Target, a DUF3168 domain-containing protein from Micrococcales: MIGDVELTTILCSEIGALEGRQWGGAGTYPESVVGVFYGRIESSPDRAVGVAVYDTADDARDYVRARRVQVRSRGARDDPAGADALADEHVPLLVGLSRHRGLLHVEWLSSARLGADDNGREERTDNFLITLDNEEAS

Starting binder, a nanobody (VHH): QVQLVESGGGLVQAGGSLRLSCAASRSDVIINFFGWYRQAPGKQRELVADISSGGRTYYADSVKGRFTIARDNAKNTAYLQMNSLKPEDTAVYYCNAVIEDDGIEILWGQGTQVTVSS

Modelled complex:
Amino acid sequence: MIGDVELTTILCSEIGALEGRQWGGAGTYPESVVGVFYGRIESSPDRAVGVAVYDTADDARDYVRARRVQVRSRGARDDPAGADALADEHVPLLVGLSRHRGLLHVEWLSSARLGADDNGREERTDNFLITLDNEEAS
Amino acid sequence: QVQLVESGGGLVQAGGSLRLSCAASRSDVIINFFGWYRQAPGKQRELVADISSGGRTYYADSVKGRFTIARDNAKNTAYLQMNSLKPEDTAVYYCNAVIEDDGIEILWGQGTQVTVSS
Repeated sequence: MIGDVELTTILCSEIGALEGRQWGGAGTYPESVVGVFYGRIESSPDRAVGVAVYDTADDARDYVRARRVQVRSRGARDDPAGADALADEHVPLLVGLSRHRGLLHVEWLSSARLGADDNGREERTDNFLITLDNEEAS
Repeated sequence: QVQLVESGGGLVQAGGSLRLSCAASRSDVIINFFGWYRQAPGKQRELVADISSGGRTYYADSVKGRFTIARDNAKNTAYLQMNSLKPEDTAVYYCNAVIEDDGIEILWGQGTQVTVSS
């Protein structure tokens, strides 16, 4: 059964494989990359992407076979399109993961633009429903 | 605090084999996920193989059939058996682990060099 940790790690690895992005490594990410984070985005680098499974009140069948996932994108300082440019790359990537590593289907549900943070970095979230190739729990 | 220590790297001739190990410094934590990544000079880090706590494995296409990932949960250790090595496999190999201790922690080792000579 694919759990939240495995699912989140798979998505981080896939997003991190995009050119100019980095998933993992000792220490902090250099400012020259888009940093990929499991969960909460750190204060640096400016351009960053975070991946988290988020819970809703779902029944047990939905939890076993489906997950709601949010991807948060943060652009460079004073770049109004920065978060959108990041999402333009990874949203199609994620939707295209059908029948990959136990992900049967990835459906984009919605996006929200959160405005700029205190450092002028635009933020955006994208929400997905991911159907998993899990055995049903009884 | 948990640390990951890689070992087993070295110099080997093409066609040879190596076995990498990645040991967590504590055996009393749950390792939800182990992964092996590699990075050659001037290249982006790439996923090589990973293994879930339940034993589900994944391999990059470039290593399928040659590399095998395994884990020993009693020792909180992952292994990467690398057979039929090619010069293209030359890289620093990094271990990744996702642990559950008091919350979720993402760990990366410092890397071990694998060099395959022709």

The site comprised helical target residues including V5, E6 and T9, the strand residue Y38, and loops bearing M1, I2, L18 through A26, H100 and R101. The binder met it with all three CDRs and part of its framework. Residues are numbered sequentially along each chain, not by an antibody convention. Every complex described here was a model, and every binding outcome was computed rather than measured. Each candidate was made from the best design so far, the incumbent, and compared with it.

The first candidate carried F33Y+Y58R. Binder F33, in CDR1, had rested against target E6 and T9, and binder Y58, in CDR2, against target H100 and R101. The candidate underperformed in silico by a wide margin, and its position on the target was uncertain. An arginine beside R101 could have brought like charges together, although the hydroxyl added at 33 might also have contributed.

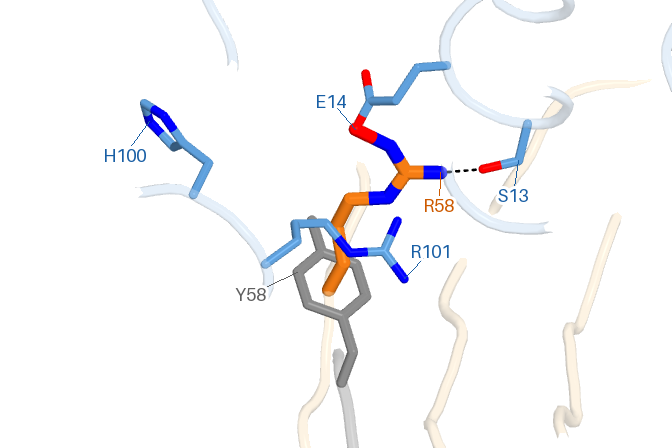
Y58R near target S13, E14, H100 and R101, with the old side chain gray, the new one orange and target residues blue. Here and below, any dashes link polar atoms that lie close in one sampled model; the text goes by what most predictions agree on, which may be fewer bonds.

Y58F+I104L paired another edit opposite target H100 and R101 with one in CDR3, where binder I104 had touched target V5 and Y38. Predicted affinity decreased sharply, and no reliable binding geometry emerged. Both edits were conservative, so either the tyrosine hydroxyl or the branching of isoleucine may have mattered.

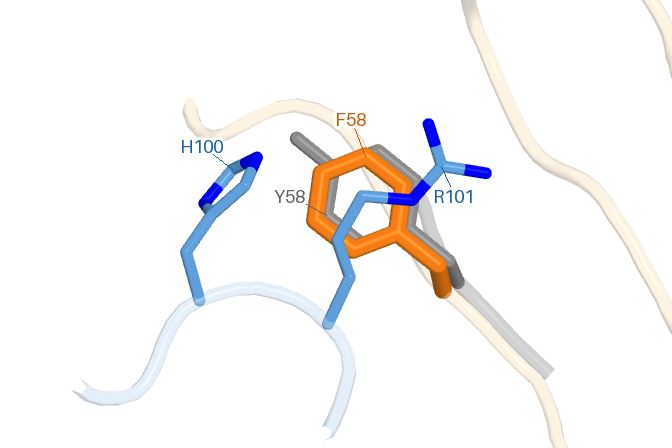
Y58F beside target H100 and R101.

R56M changed a CDR2 residue that had formed a salt bridge with target E6, hydrogen-bonded to the backbone of M1 and leaned on I2. This candidate was predicted to bind far more weakly and could not be placed with confidence. Methionine retains a long nonpolar chain but has no charge or hydrogen-bond donor in it, suggesting that the arginine's polar tip was an anchor.

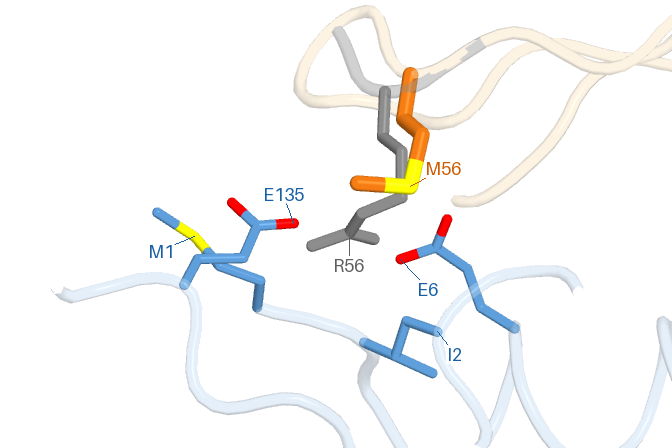
R56M with target M1, I2, E6 and E135.

Y58F+I104A again removed the hydroxyl from the ring facing target H100 and R101, and shortened the side chain lying on V5 and Y38. The modelled interaction became much weaker, with no settled pose. Alanine may have left a gap in the hydrophobic packing, but the edit at 58 could equally have been responsible.

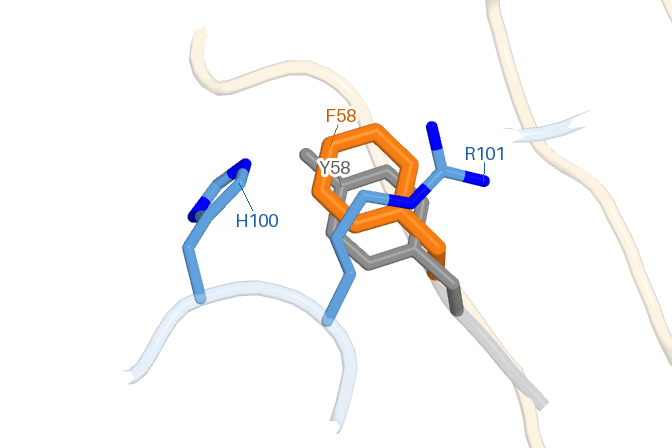
Y58F opposite target H100 and R101.

In F33Y+Y58Q, the ring against target E6 and T9 gained a hydroxyl, and the ring against H100 and R101 gave way to an amide. The candidate underperformed in silico, and its contacts could not be assigned. Since glutamine is neutral, repulsion from R101 could not explain this loss; removal of the ring at 58 or crowding at 33 might have.

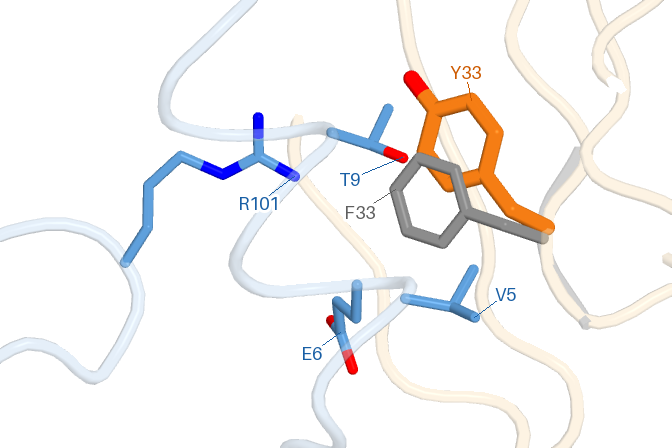
F33Y laid onto the incumbent's pose, with target V5, E6, T9 and R101.

F34M+I106P combined a CDR1 position that had no persistent target contact with a CDR3 position that had nestled against target W23 and Y38. A large decrease in predicted affinity followed, and the binder's orientation was unresolved. Proline restricts the backbone and removes its amide hydrogen, which may have distorted CDR3. Replacing F34 could also have disturbed the binder's internal packing.

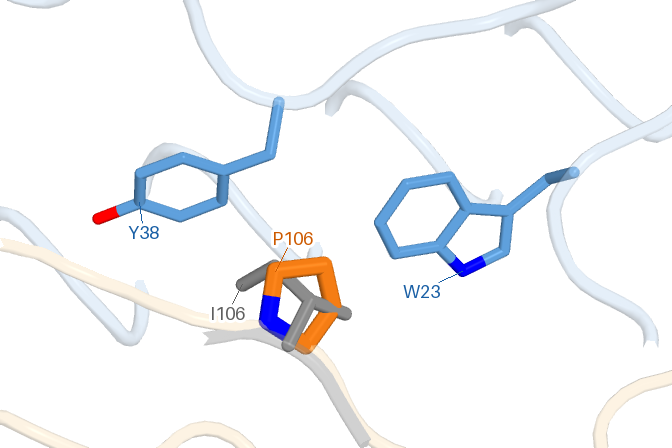
I106P superimposed on the incumbent's pose, beside target W23 and Y38.

F33W+Y58S enlarged the ring touching target E6 and T9 while removing the one touching H100 and R101. The binder was predicted to bind much more weakly, and no trustworthy complex was obtained. Tryptophan may have been too bulky against the helix, or serine too short to reach its partners.

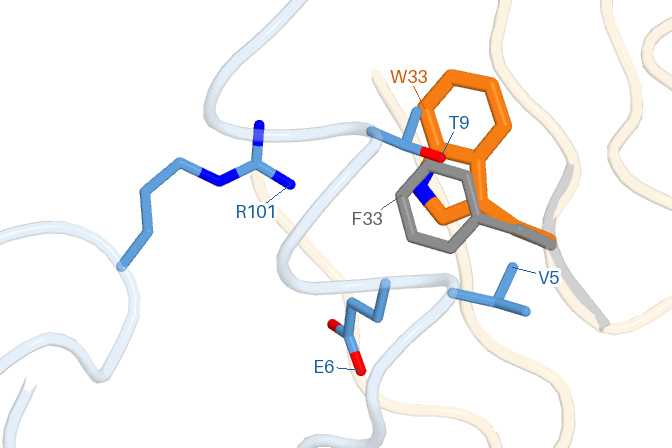
F33W overlaid on the incumbent's pose, among target V5, E6, T9 and R101.

V29I+I106V added a carbon to a CDR1 residue with no lasting target contact and took one from the residue against target W23 and Y38. This candidate outperformed in silico and became the incumbent. Binder V106 kept both aromatic partners, while I29 still made no regular contact. A smaller branched side chain may have fitted the rings better, or I29 may have steadied its own loop; the contacts did not distinguish these possibilities.

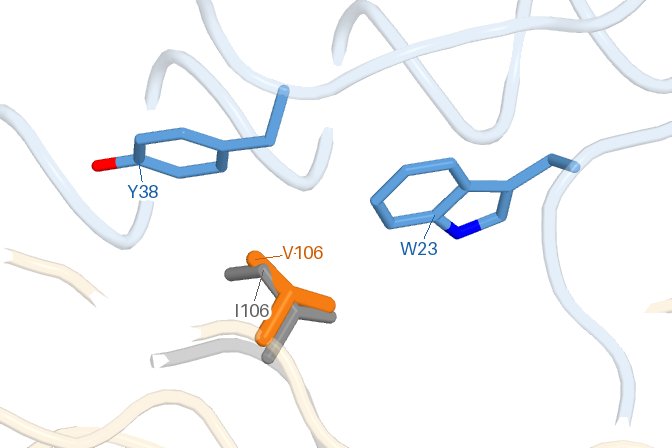
I106V against target W23 and Y38.

F33L+S52P replaced the ring on target E6 and T9, together with a CDR2 serine that had only grazed E6. The modelled interaction got weaker. Binder L33 touched V5 and T9 but no longer E6, and P52 remained at the fringe of E6. Elsewhere, binder R56 lost its packing on target I2, and V106 lost W23. These distant changes suggested a shift of the whole binder, which either edit could have caused.

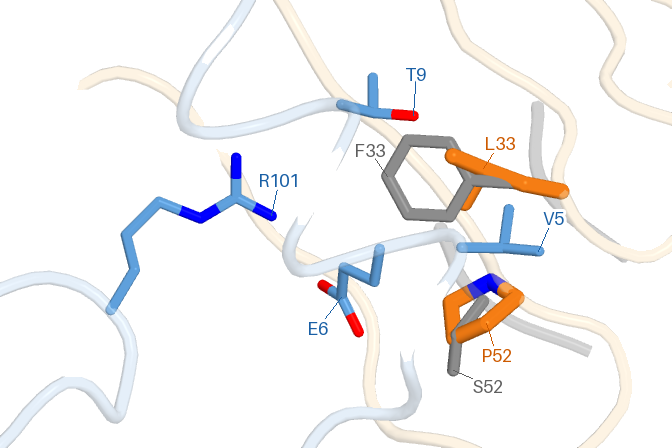
F33L+S52P with target V5, E6, T9 and R101.

N96Y introduced an aromatic ring at the base of CDR3, where the asparagine had just brushed target T9. Predicted affinity fell steeply, and the model gave no dependable placement. The marginal contact evidently did not imply spare room: tyrosine probably crowded the helix or neighbouring binder residues.

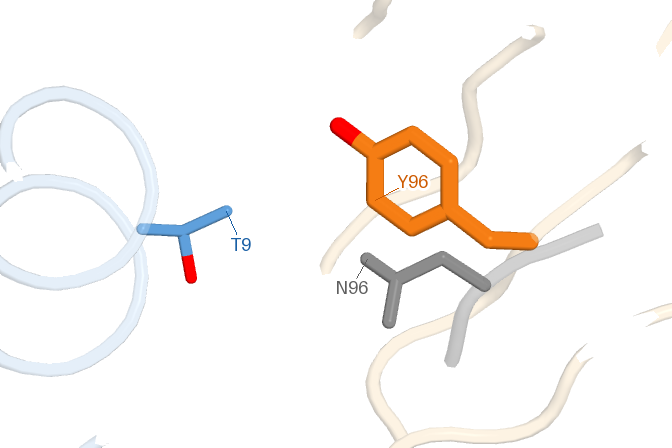
N96Y next to target T9.

Y58W enlarged a ring that, in this incumbent, lay against target R101. The candidate underperformed heavily in silico, leaving its contacts undefined. Tryptophan usually pairs well with arginine, so aromatic character alone appeared insufficient. The position seemed to depend on tyrosine's dimensions, its hydroxyl or both.

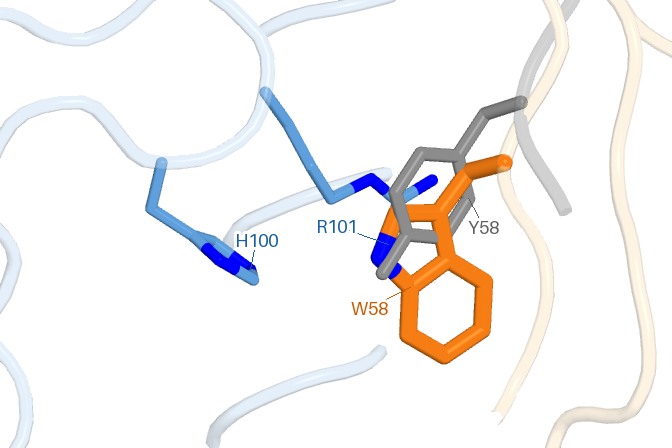
Y58W near target H100 and R101.

Y58S+I104L altered the binder residues that had rested on target R101 and Y38, respectively. The result was predicted to bind far more weakly, without a well-defined pose. Loss of the ring at 58 was a plausible cause. Leucine's different shape might have added to it, but position 104 had been changed only in company with 58.

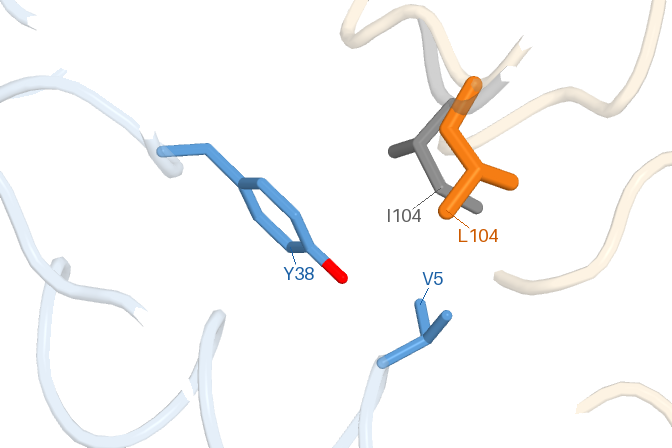
I104L placed on the incumbent's pose, with target V5 and Y38.

F33I+R56K edited the residue on target E6 and T9 and the arginine engaging M1, I2 and E6. The modelled interaction weakened greatly, and the binder's location became uncertain. Lysine keeps the positive charge but lacks the broad guanidinium group, and may have been unable to engage E6 and the M1 backbone together. Isoleucine's branch close to the backbone at 33 was another possible cause.

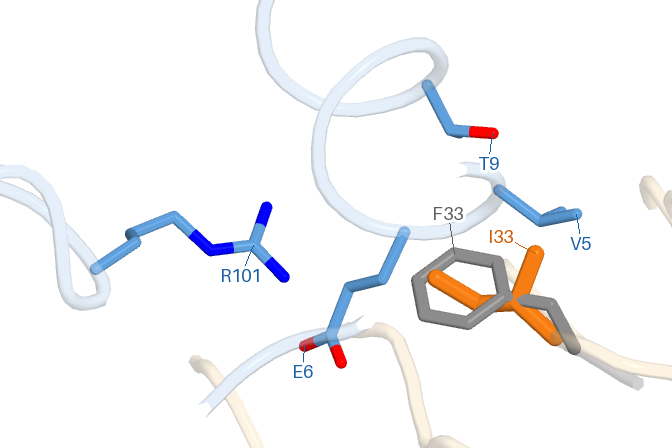
F33I facing target V5, E6, T9 and R101.

V98I lengthened a CDR3 side chain that had touched target V5. Predicted affinity increased, and the edit was carried into a new incumbent. Binder I98 still packed against V5 and gained no new partner. The extra carbon probably filled space within an existing hydrophobic contact.

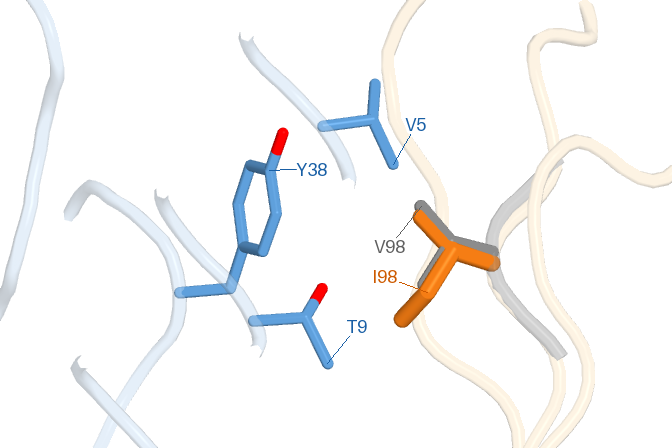
V98I with target V5, T9 and Y38.

F33M+D102G exchanged the ring on target E6 and T9 for a flexible chain and removed a CDR3 carboxylate that had no stable target contact. The candidate was predicted to bind more tightly, and both edits were retained. Binder M33 touched E6 but not T9, G102 remained without a steady partner, and binder Q44 lost its hydrogen bond to the backbone of target G16. The contacts therefore did not explain the gain. Methionine may have adapted better to the helix, or glycine may have eased the CDR3 turn while removing charge near an acidic target.

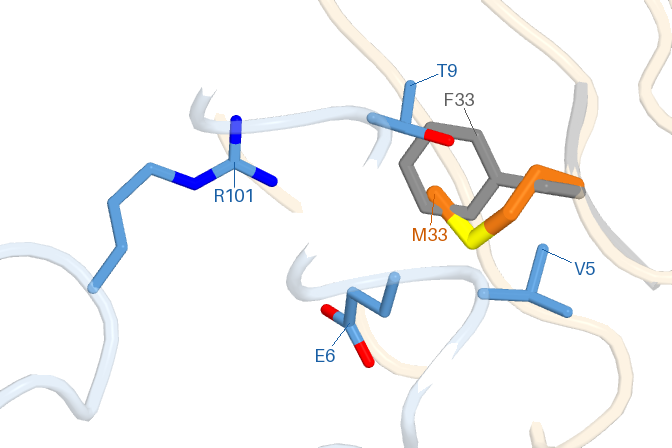
F33M alongside target V5, E6, T9 and R101.

The best design overall carried V29I+F33M+V98I+D102G+I106V. It far outperformed the starting binder in silico, and its interface was predicted with confidence.

Final binder: QVQLVESGGGLVQAGGSLRLSCAASRSDIIINMFGWYRQAPGKQRELVADISSGGRTYYADSVKGRFTIARDNAKNTAYLQMNSLKPEDTAVYYCNAIIEDGGIEVLWGQGTQVTVSS

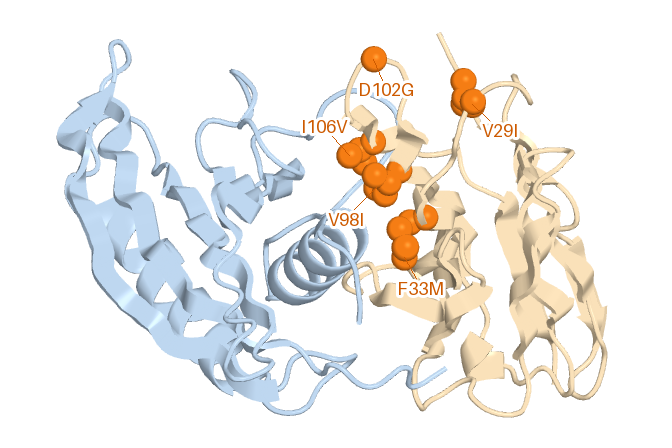
The final complex, with the target pale blue, the binder pale orange and side chains that differ from the start shown as orange spheres.

For this target, the predictions favor a hydrophobic patch held between precise polar anchors. Binder R56 engaged target E6, E136 and the M1 backbone in the final model, while binder D50 formed a salt bridge with target R101 and Y58 lay against it. The framework contributed too: binder Y37 and W108 packed against target W23, Y37 also hydrogen-bonded to it, and Q44 and R45 bonded to the backbone of the surrounding loop. D50 and these framework residues were never varied, so their importance was inferred from contacts alone.

On the nonpolar patch, the predictions favor compact branched side chains: binder I98 against target V5, I104 against Y38, and V106 against W23 and Y38. Methionine suited position 33, although it, like V106, I29 and G102, was supported only as part of a pair. The predictions argue against replacing R56 or Y58 and against a bulky ring at 96. Less conclusively, they also disfavor larger rings at 33 and proline at 52 or 106.